The starting design is an 84-residue helical minibinder that lays its first and third helices against a universal stress protein from Anaerolineae, possibly a single domain of it.

Target sequence: MNTIMVQMSDTQWTMEAMHLASALARSSGGKVILLHLILANNPGLLGWGIPTPNAAERHHFHECAAVAEDYGVEFCVQPMQFVTLTDALAQAAESLNAAILFAHIPPSRFPIWRQYRLWSLKRQLHGCQLYTLDEHQPVSINALVEMSLAGKGHYGGG

Starting binder: SELEKLKEKYEFLKMHAAFEKAMDKIEDLVENSENFKEEIFEILDELEEKFKDDKPMKEVKPFLKILRKEVEEEYKEKKREEKN

Backbone model:
């Protein structure tokens, strides 16, 4: 069973990633996990661990769940506290045995720094494919779906 | 060998943690220091010296070269805006 992880980021990026992840999960017999990362040093936290999601967060979870339901795939939300984004993403992918990670690394003051973070994250991932949905991404989603089906040796078609 | 792969992984994680911490300082310097270019280059020089013998540093040097260029361009832009 392939676990496909989606980092929860802004609404537009996250919904695009959820559609792609759900399509891949359907084709491979996998499931989708939405990773809700919570800044551990946020002054608004009570220091009790993971806070209860607010109404906006719950709405976002429901929108993501609706996408997964439309594709007929299993879905859950995994909350996690973080100090650094790339370390948390790598730790989550390893702990949950993710085969694919959709991650949104935010822009940095210096553009090369974002590229460094992406490079370092990819080096920390072991057997997990990283997708960022940048327009320069070389592999189409159709190709990814076909590769998943070929890896199982199964004929496509519902 | 597996032992060599584990050593390289550990060296990389140590270096990465140091760079992540340094970037927070670098971004703060851009906002709060008039001489941020020199201060940032000093931080980068210290990091390169600290990890100079580590294999992962060889892979990171191209990123650092470009980062120095981007810092210099940011500094020149701020100096130009201050004159106008």
């Amino acid at each position: 069973m392939n676990t496909i992880m989606v980092q929860m980021s802004d609404t537009q990026w996250t919904m695009e990633a959820m559609h792609l992840a759900s399509a891949l999960a359907r084709s491979s017999g996998g499931k989708v996990i939405l990773l809700h990362l919570i800044l551990a040093n946020n002054p608004g936290l009570l220091g009790w661990g993971i806070p209860t999601p607010n109404a906006a967060e719950r709405h976002h979870f429901h929108e993501c769940a609706a996408v997964a339901e439309d594709y007929g795939v299993e879905f859950c939300v995994q909350p996690m506290q973080f100090v650094t984004l790339t370390d948390a993403l790598a730790q989550a992918a390893e702990s949950l045995n993710a085969a694919i990670l959709f991650a949104h690394i935010p822009p940095s003051r210096f553009p090369i720094w974002r590229q460094y973070r992406l490079w370092s994250l990819k080096r920390q991932l072991h057997g997990c494919q990283l997708y960022t949905l940048d327009e320069h991404q070389p592999v189409s989603i159709n190709a990814l779906v076909e590769m998943s089906l070929a890896g199982k040796g199964h004929y496509g078609g519902g | 060998s597996e032992l060599e792969k584990l050593k390289e992984k550990y060296e990389f994680l140590k270096m990465h943690a140091a760079f992540e911490k340094a970037m927070d300082k670098i971004e703060d310097l851009v906002e709060n220091s008039e001489n941020f270019k020199e201060e940032i280059f000093e931080i980068l020089d210290e990091l390169e010296e600290k990890f100079k013998d580590d294999k992962p540093m060889k892979e990171v040097k191209p990123f650092l070269k470009i980062l120095r260029k981007e810092v210099e361009e940011e500094y020149k832009e701020k100096k130009r805006e201050e004159k106008n």

The binder's F12, F19, M23, V60, F63 and L67 meet a hydrophobic target surface running from loop residue F110 along a helix bearing I112, W113, Y116 and W119. Binder glutamates pair with the target's R109, R117 and R123, and binder H16 hydrogen-bonds to target T86 and Y116.

All structures and outcomes here are computed predictions, not laboratory measurements. Each candidate is built on and compared with the reference, the best design so far. Substitutions always belong to the binder.

What does K9Q+L67M do to the starting design?

Result: Predicted binding is unchanged. Q9, in helix 1, only grazes target H126. In helix 3, M67 keeps leucine's contacts with target F110 and I112 but lets go of W113, so another flexible hydrophobic side chain seems adequate here.

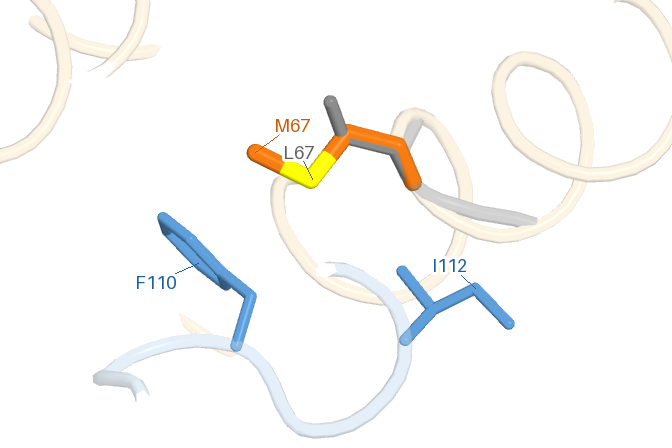
L67M beside target F110 and I112, with the old side chain gray, the new one orange and target residues blue. Here and below, any dashes link polar atoms that lie close in one sampled model; a bond that most other predictions lack is treated as absent in the text.

How does L13Q+E59F+E70Q+E74G compare?

Result: It scores level with the reference. Q13 settles against target D87, while F59 and G74 give up salt bridges to target R123 and R109, suggesting that neither pairing is essential. Q70 retains glutamate's hydrogen bond to the backbone of target I112, which an amide can also make.

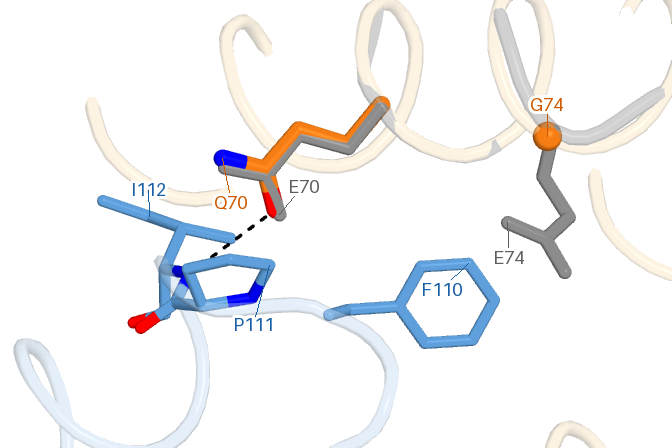
E70Q+E74G with target F110, P111 and I112.

What comes of E20M+I66V?

Result: The prediction holds steady. Position 20, in helix 1, trades its salt bridge with target R117 for nonpolar contact with Y116, and the smaller V66 still reaches target I112. Binder H16 shifts a hydrogen bond from target T86 to D87.

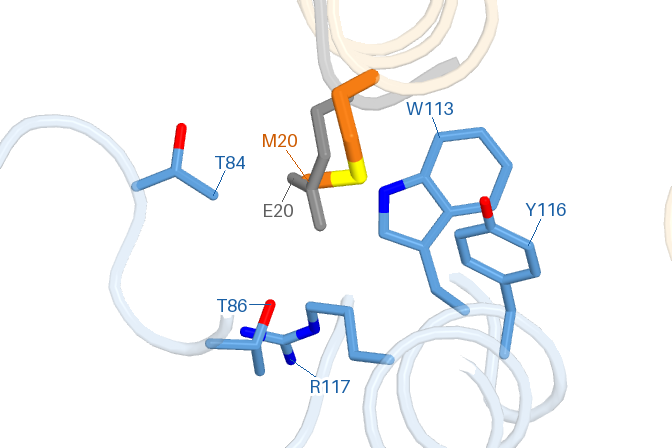
E20M among target T86, W113, Y116 and R117.

How does M23Y+E74L fare?

Result: Predicted binding is improved, and this candidate becomes the reference. M23 touched only target W113, whereas the tyrosine ring meets F110 too. Across in helix 3, L74 exchanges a salt bridge with target R109 for contact with F110, and binder E27 now pairs with R109. Fuller enclosure of the F110 ring plausibly explains the gain, though neither substitution is tested alone.

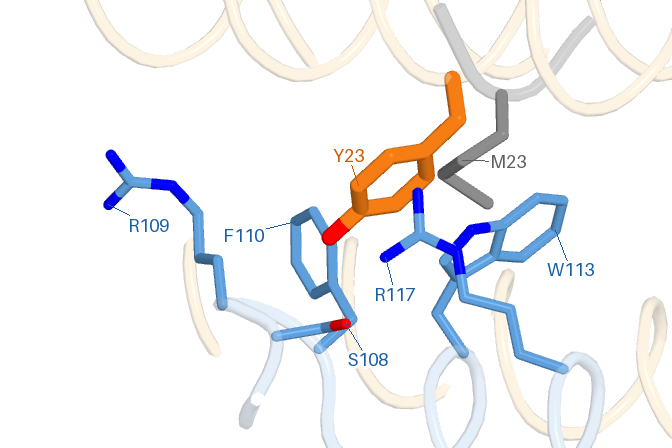
M23Y with target R109, F110 and W113.

What happens with E20Y+L74Y?

Result: Predicted binding stays about the same. Y20 replaces the salt bridge to target R117 with packing against T84, W113 and R117 and a hydrogen bond to T86. Y74 keeps target F110 and hydrogen-bonds to R109, while binder L67 loses W113. The added contacts bring no net benefit.

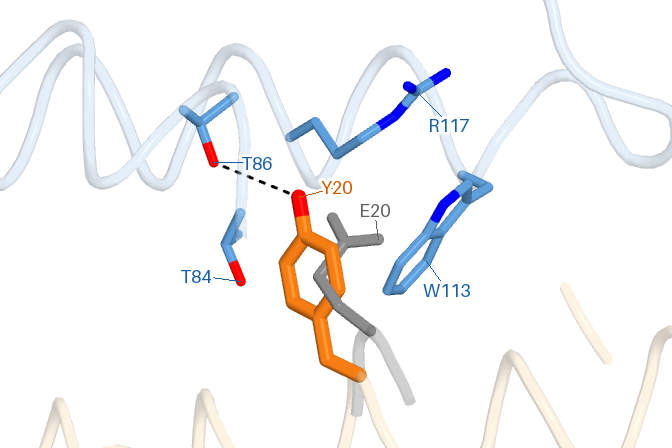
E20Y with target T84, T86, W113 and R117.

Where does A17I+P56A land?

Result: It lands alongside the reference. A17 had no steady contact, and I17 merely brushes target T84. A56, like the proline before it, only skims the target near R123. Both positions appear peripheral.

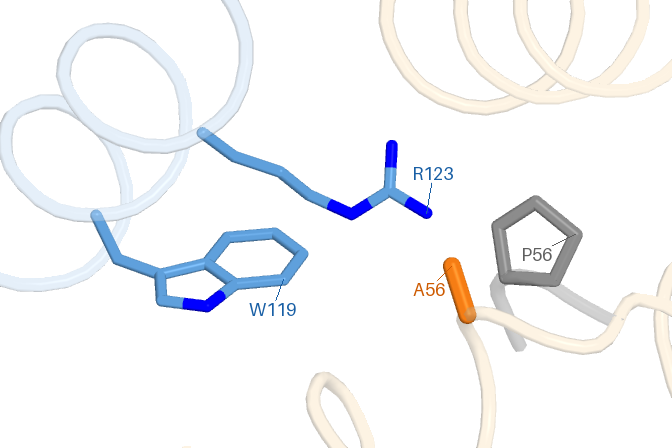
P56A near target W119 and R123.

What is the effect of K9R+P56W?

Result: There is no appreciable change in predicted binding. R9 preserves the salt bridge that K9 makes with target E94 in this reference, as expected for a like-charged replacement. W56 rests more fully against target R123 than proline did, without evident reward.

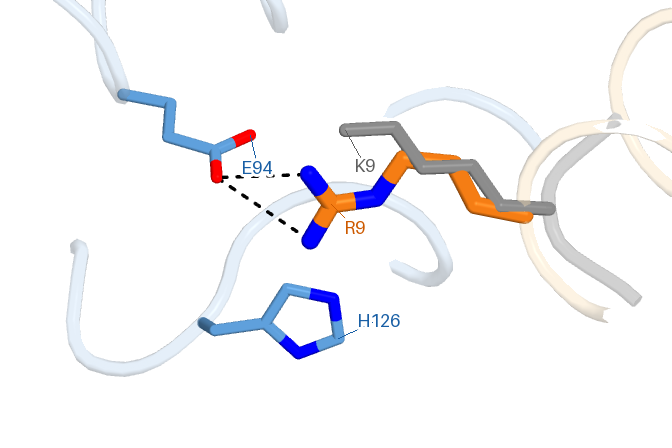
K9R with target E94 and H126.

How does F12L+E20H+E59I+V71R score?

Result: Far below the reference. The model cannot place this binder with confidence, so there are no new contacts to read. The substitutions remove a ring lying against target W119, S120, R123 and Q124, take away the acids paired with R117 and R123, and put a charge where V71 met F110. Any combination could be responsible.

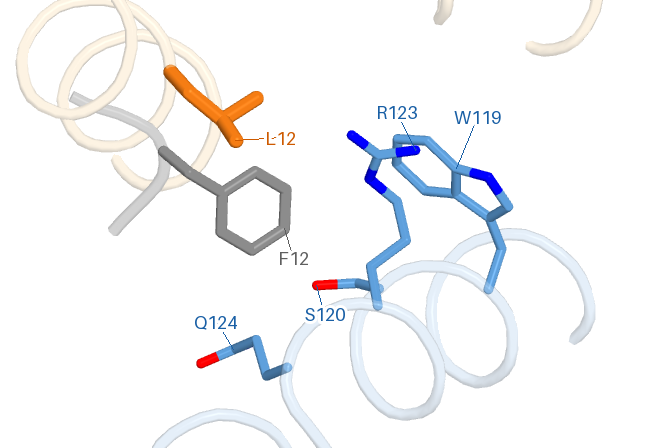
F12L with target W119, S120, R123 and Q124.

What about F12M+A17V?

Result: Predicted binding is unchanged. Of phenylalanine's target partners, M12 keeps only Q124, while V17 gains contact with target T84. Binder H16 moves its hydrogen bonds from target T86 and Y116 to D87 and S120. In this setting, at least, position 12 can do without a ring.

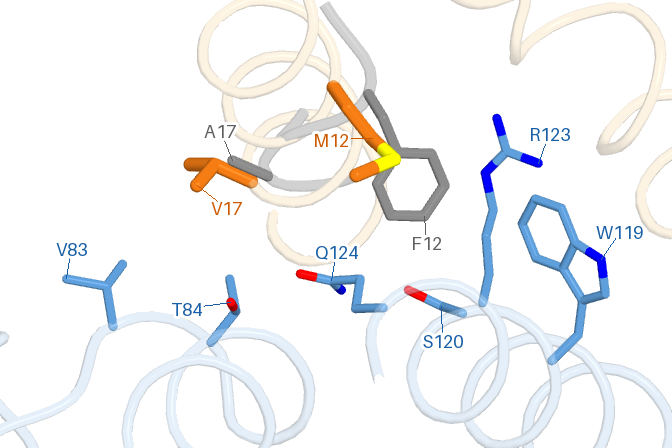
F12M+A17V with target T84, W119, R123 and Q124.

What follows from L13I+F19S+E59H+E70M?

Result: Predicted binding is sharply reduced. The small, polar S19 still touches target W113 but loses Y116. M70 remains against the target yet cannot supply the hydrogen bond to the I112 backbone. H59 drops the salt bridge with target R123, and I13 loosens from D87. Since candidates altering 13 and 59 held level before, the changes at 19 and 70 are the likelier causes.

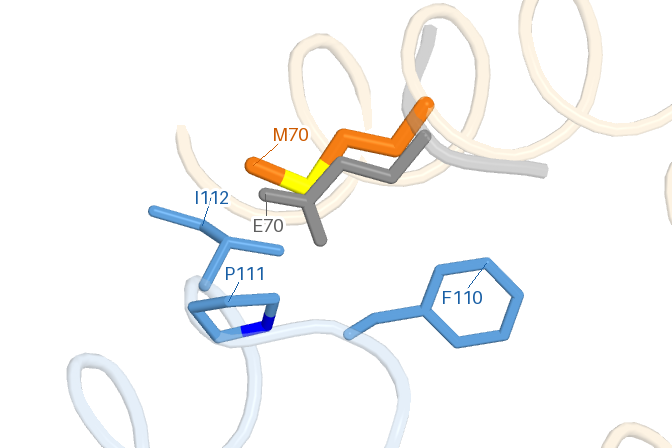
E70M with target F110, P111 and I112.

How does K9E+L13V+E31L+E70F perform?

Result: This candidate scores below the reference. F70 covers target F110 and I112 but, like methionine, forfeits the backbone hydrogen bond. L31 gives up its salt bridge to target R109, and binder E27 loses its own. E9 switches from target E94 to R123, and V13 leaves D87. The lost polar contacts around the target loop may matter most, but the effects cannot be separated.

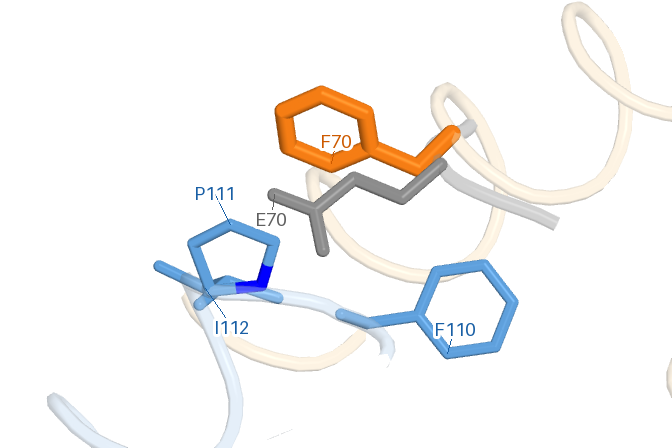
E70F with target F110, P111 and I112.

What does F19K+E20F yield?

Result: Predicted binding is reduced. K19 still lies against target W113 and Y116, but brings a charge into an aromatic patch near the positive R117. F20 exchanges the R117 salt bridge for packing with target T84, W113 and R117. Tyrosine made similar contacts there without penalty, which points tentatively to the lysine.

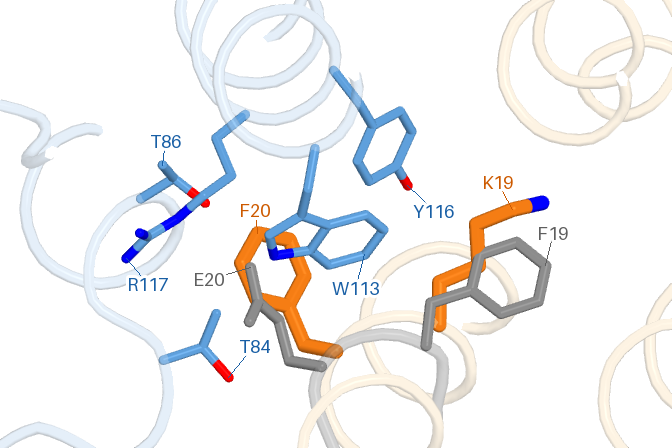
F19K+E20F with target T84, W113, Y116 and R117.

How does L13H+H16N+E31D+I66E turn out?

Result: It scores above the reference and takes its place. N16 keeps histidine's hydrogen bonds to target T86 and Y116 and adds D87 and S120. Its compact amide, both donor and acceptor, seems well matched to this polar cluster. H13 stays against target D87 and gains a hydrogen bond to Q124, while D31 and E66 preserve their predecessors' contacts with target R109 and I112. The richer hydrogen bonding is a plausible cause, although the substitutions arrive together.

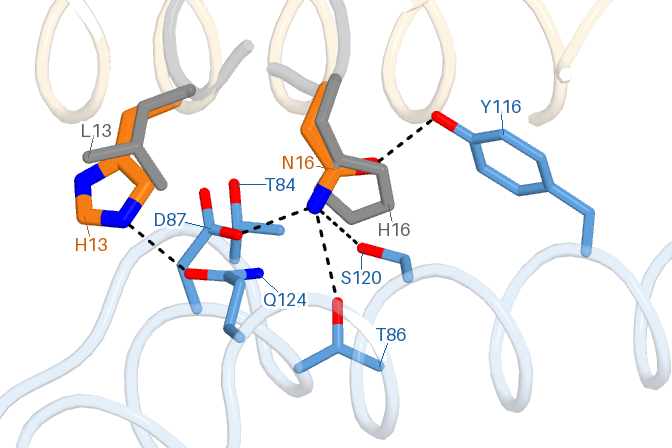
L13H+H16N with target T86, D87, Y116, S120 and Q124.

What does E20W+V30D do?

Result: Predicted binding falls steeply. V30 sat against target R109 and F110, whereas D30 makes no steady contact, and binder Y23 also loses F110. The bulky W20 gives up target W113 and the R117 salt bridge to lie against T84, L85 and R117. A charge may disrupt the hydrophobic shell around F110, but the tryptophan could contribute as well.

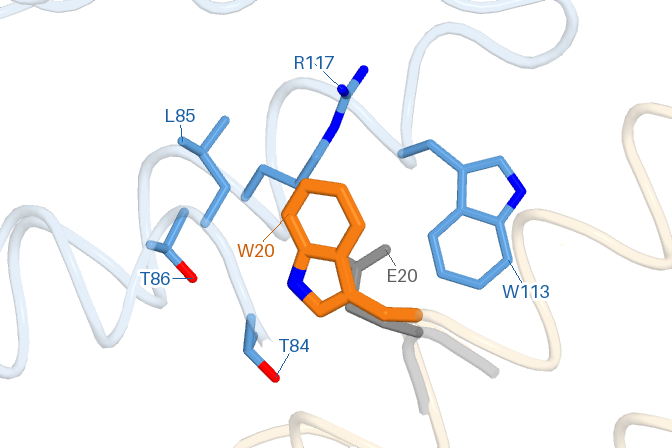
E20W with target T84, L85, W113 and R117.

Where does N16A+E59F rank?

Result: Below the reference. Alanine cannot make asparagine's side-chain hydrogen bonds and only grazes target Y116 and S120. F59 stays against target W119 but loses a hydrogen bond to it. E59F was tolerated in an earlier candidate, so losing N16 is the more probable cause.

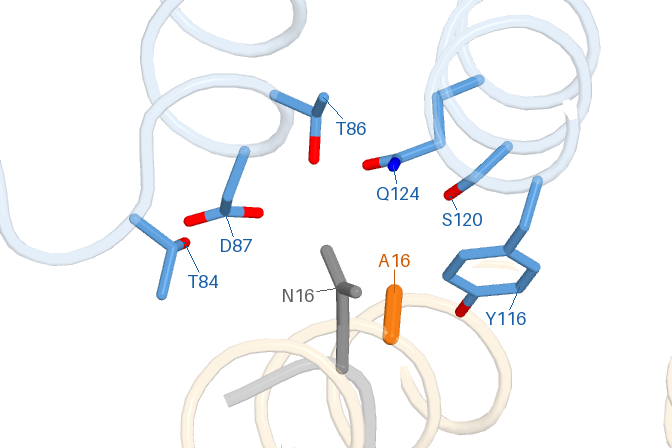
N16A with target T86, D87, Y116 and S120.

What is the outcome of H13L+E27L+E66I+E72A?

Result: Predicted binding is about equal, and the reference stays. L13 loses the hydrogen bond to target Q124, and L27 touches target R109 without a salt bridge, though binder D31 still provides one. I66 meets target I112 as glutamate did, and position 72 remains out of contact. Restoring the original residues at 13 and 66 has no evident cost here, hinting that they mattered little in the earlier gain.

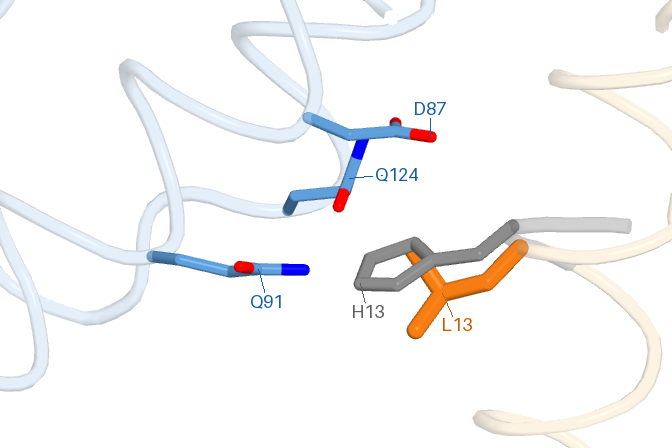
H13L with target D87, Q91 and Q124.

The best design overall is the start plus L13H+H16N+M23Y+E31D+I66E+E74L. It scores above the starting design and has a confidently predicted interface.

Final binder: SELEKLKEKYEFHKMNAAFEKAYDKIEDLVDNSENFKEEIFEILDELEEKFKDDKPMKEVKPFLKELRKEVEELYKEKKREEKN

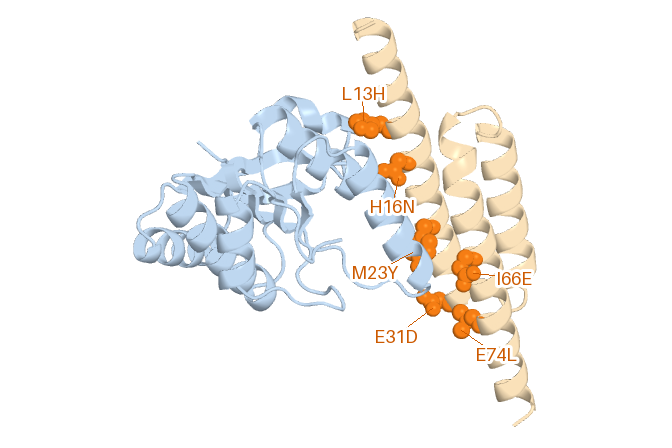
The final complex, with the target pale blue, the binder pale orange and side chains that differ from the start as orange spheres.

What does this target want from a binder?

The predictions favor a hydrophobic shell around target F110, built from binder Y23, I26, V30, L67, V71 and L74. They also favor an aromatic ring at binder position 19 against target W113 and Y116. Binder V60 and F63 cover the target helix near W119, though neither is varied here.

Polar side chains are favored where they have specific partners: asparagine at 16 among target T86, D87, Y116 and S120, glutamate or glutamine at 70 for the target I112 backbone, and an acid at 31 for target R109. Binder positions 9, 13, 17, 56 and 66 look more permissive, and the salt bridges from 20 and 59 appear dispensable.

The changes to avoid, each inferred from candidates with several substitutions, are a small polar or charged residue at 19, a charge at 30 or 71, alanine at 16 and a nonpolar side chain at 70.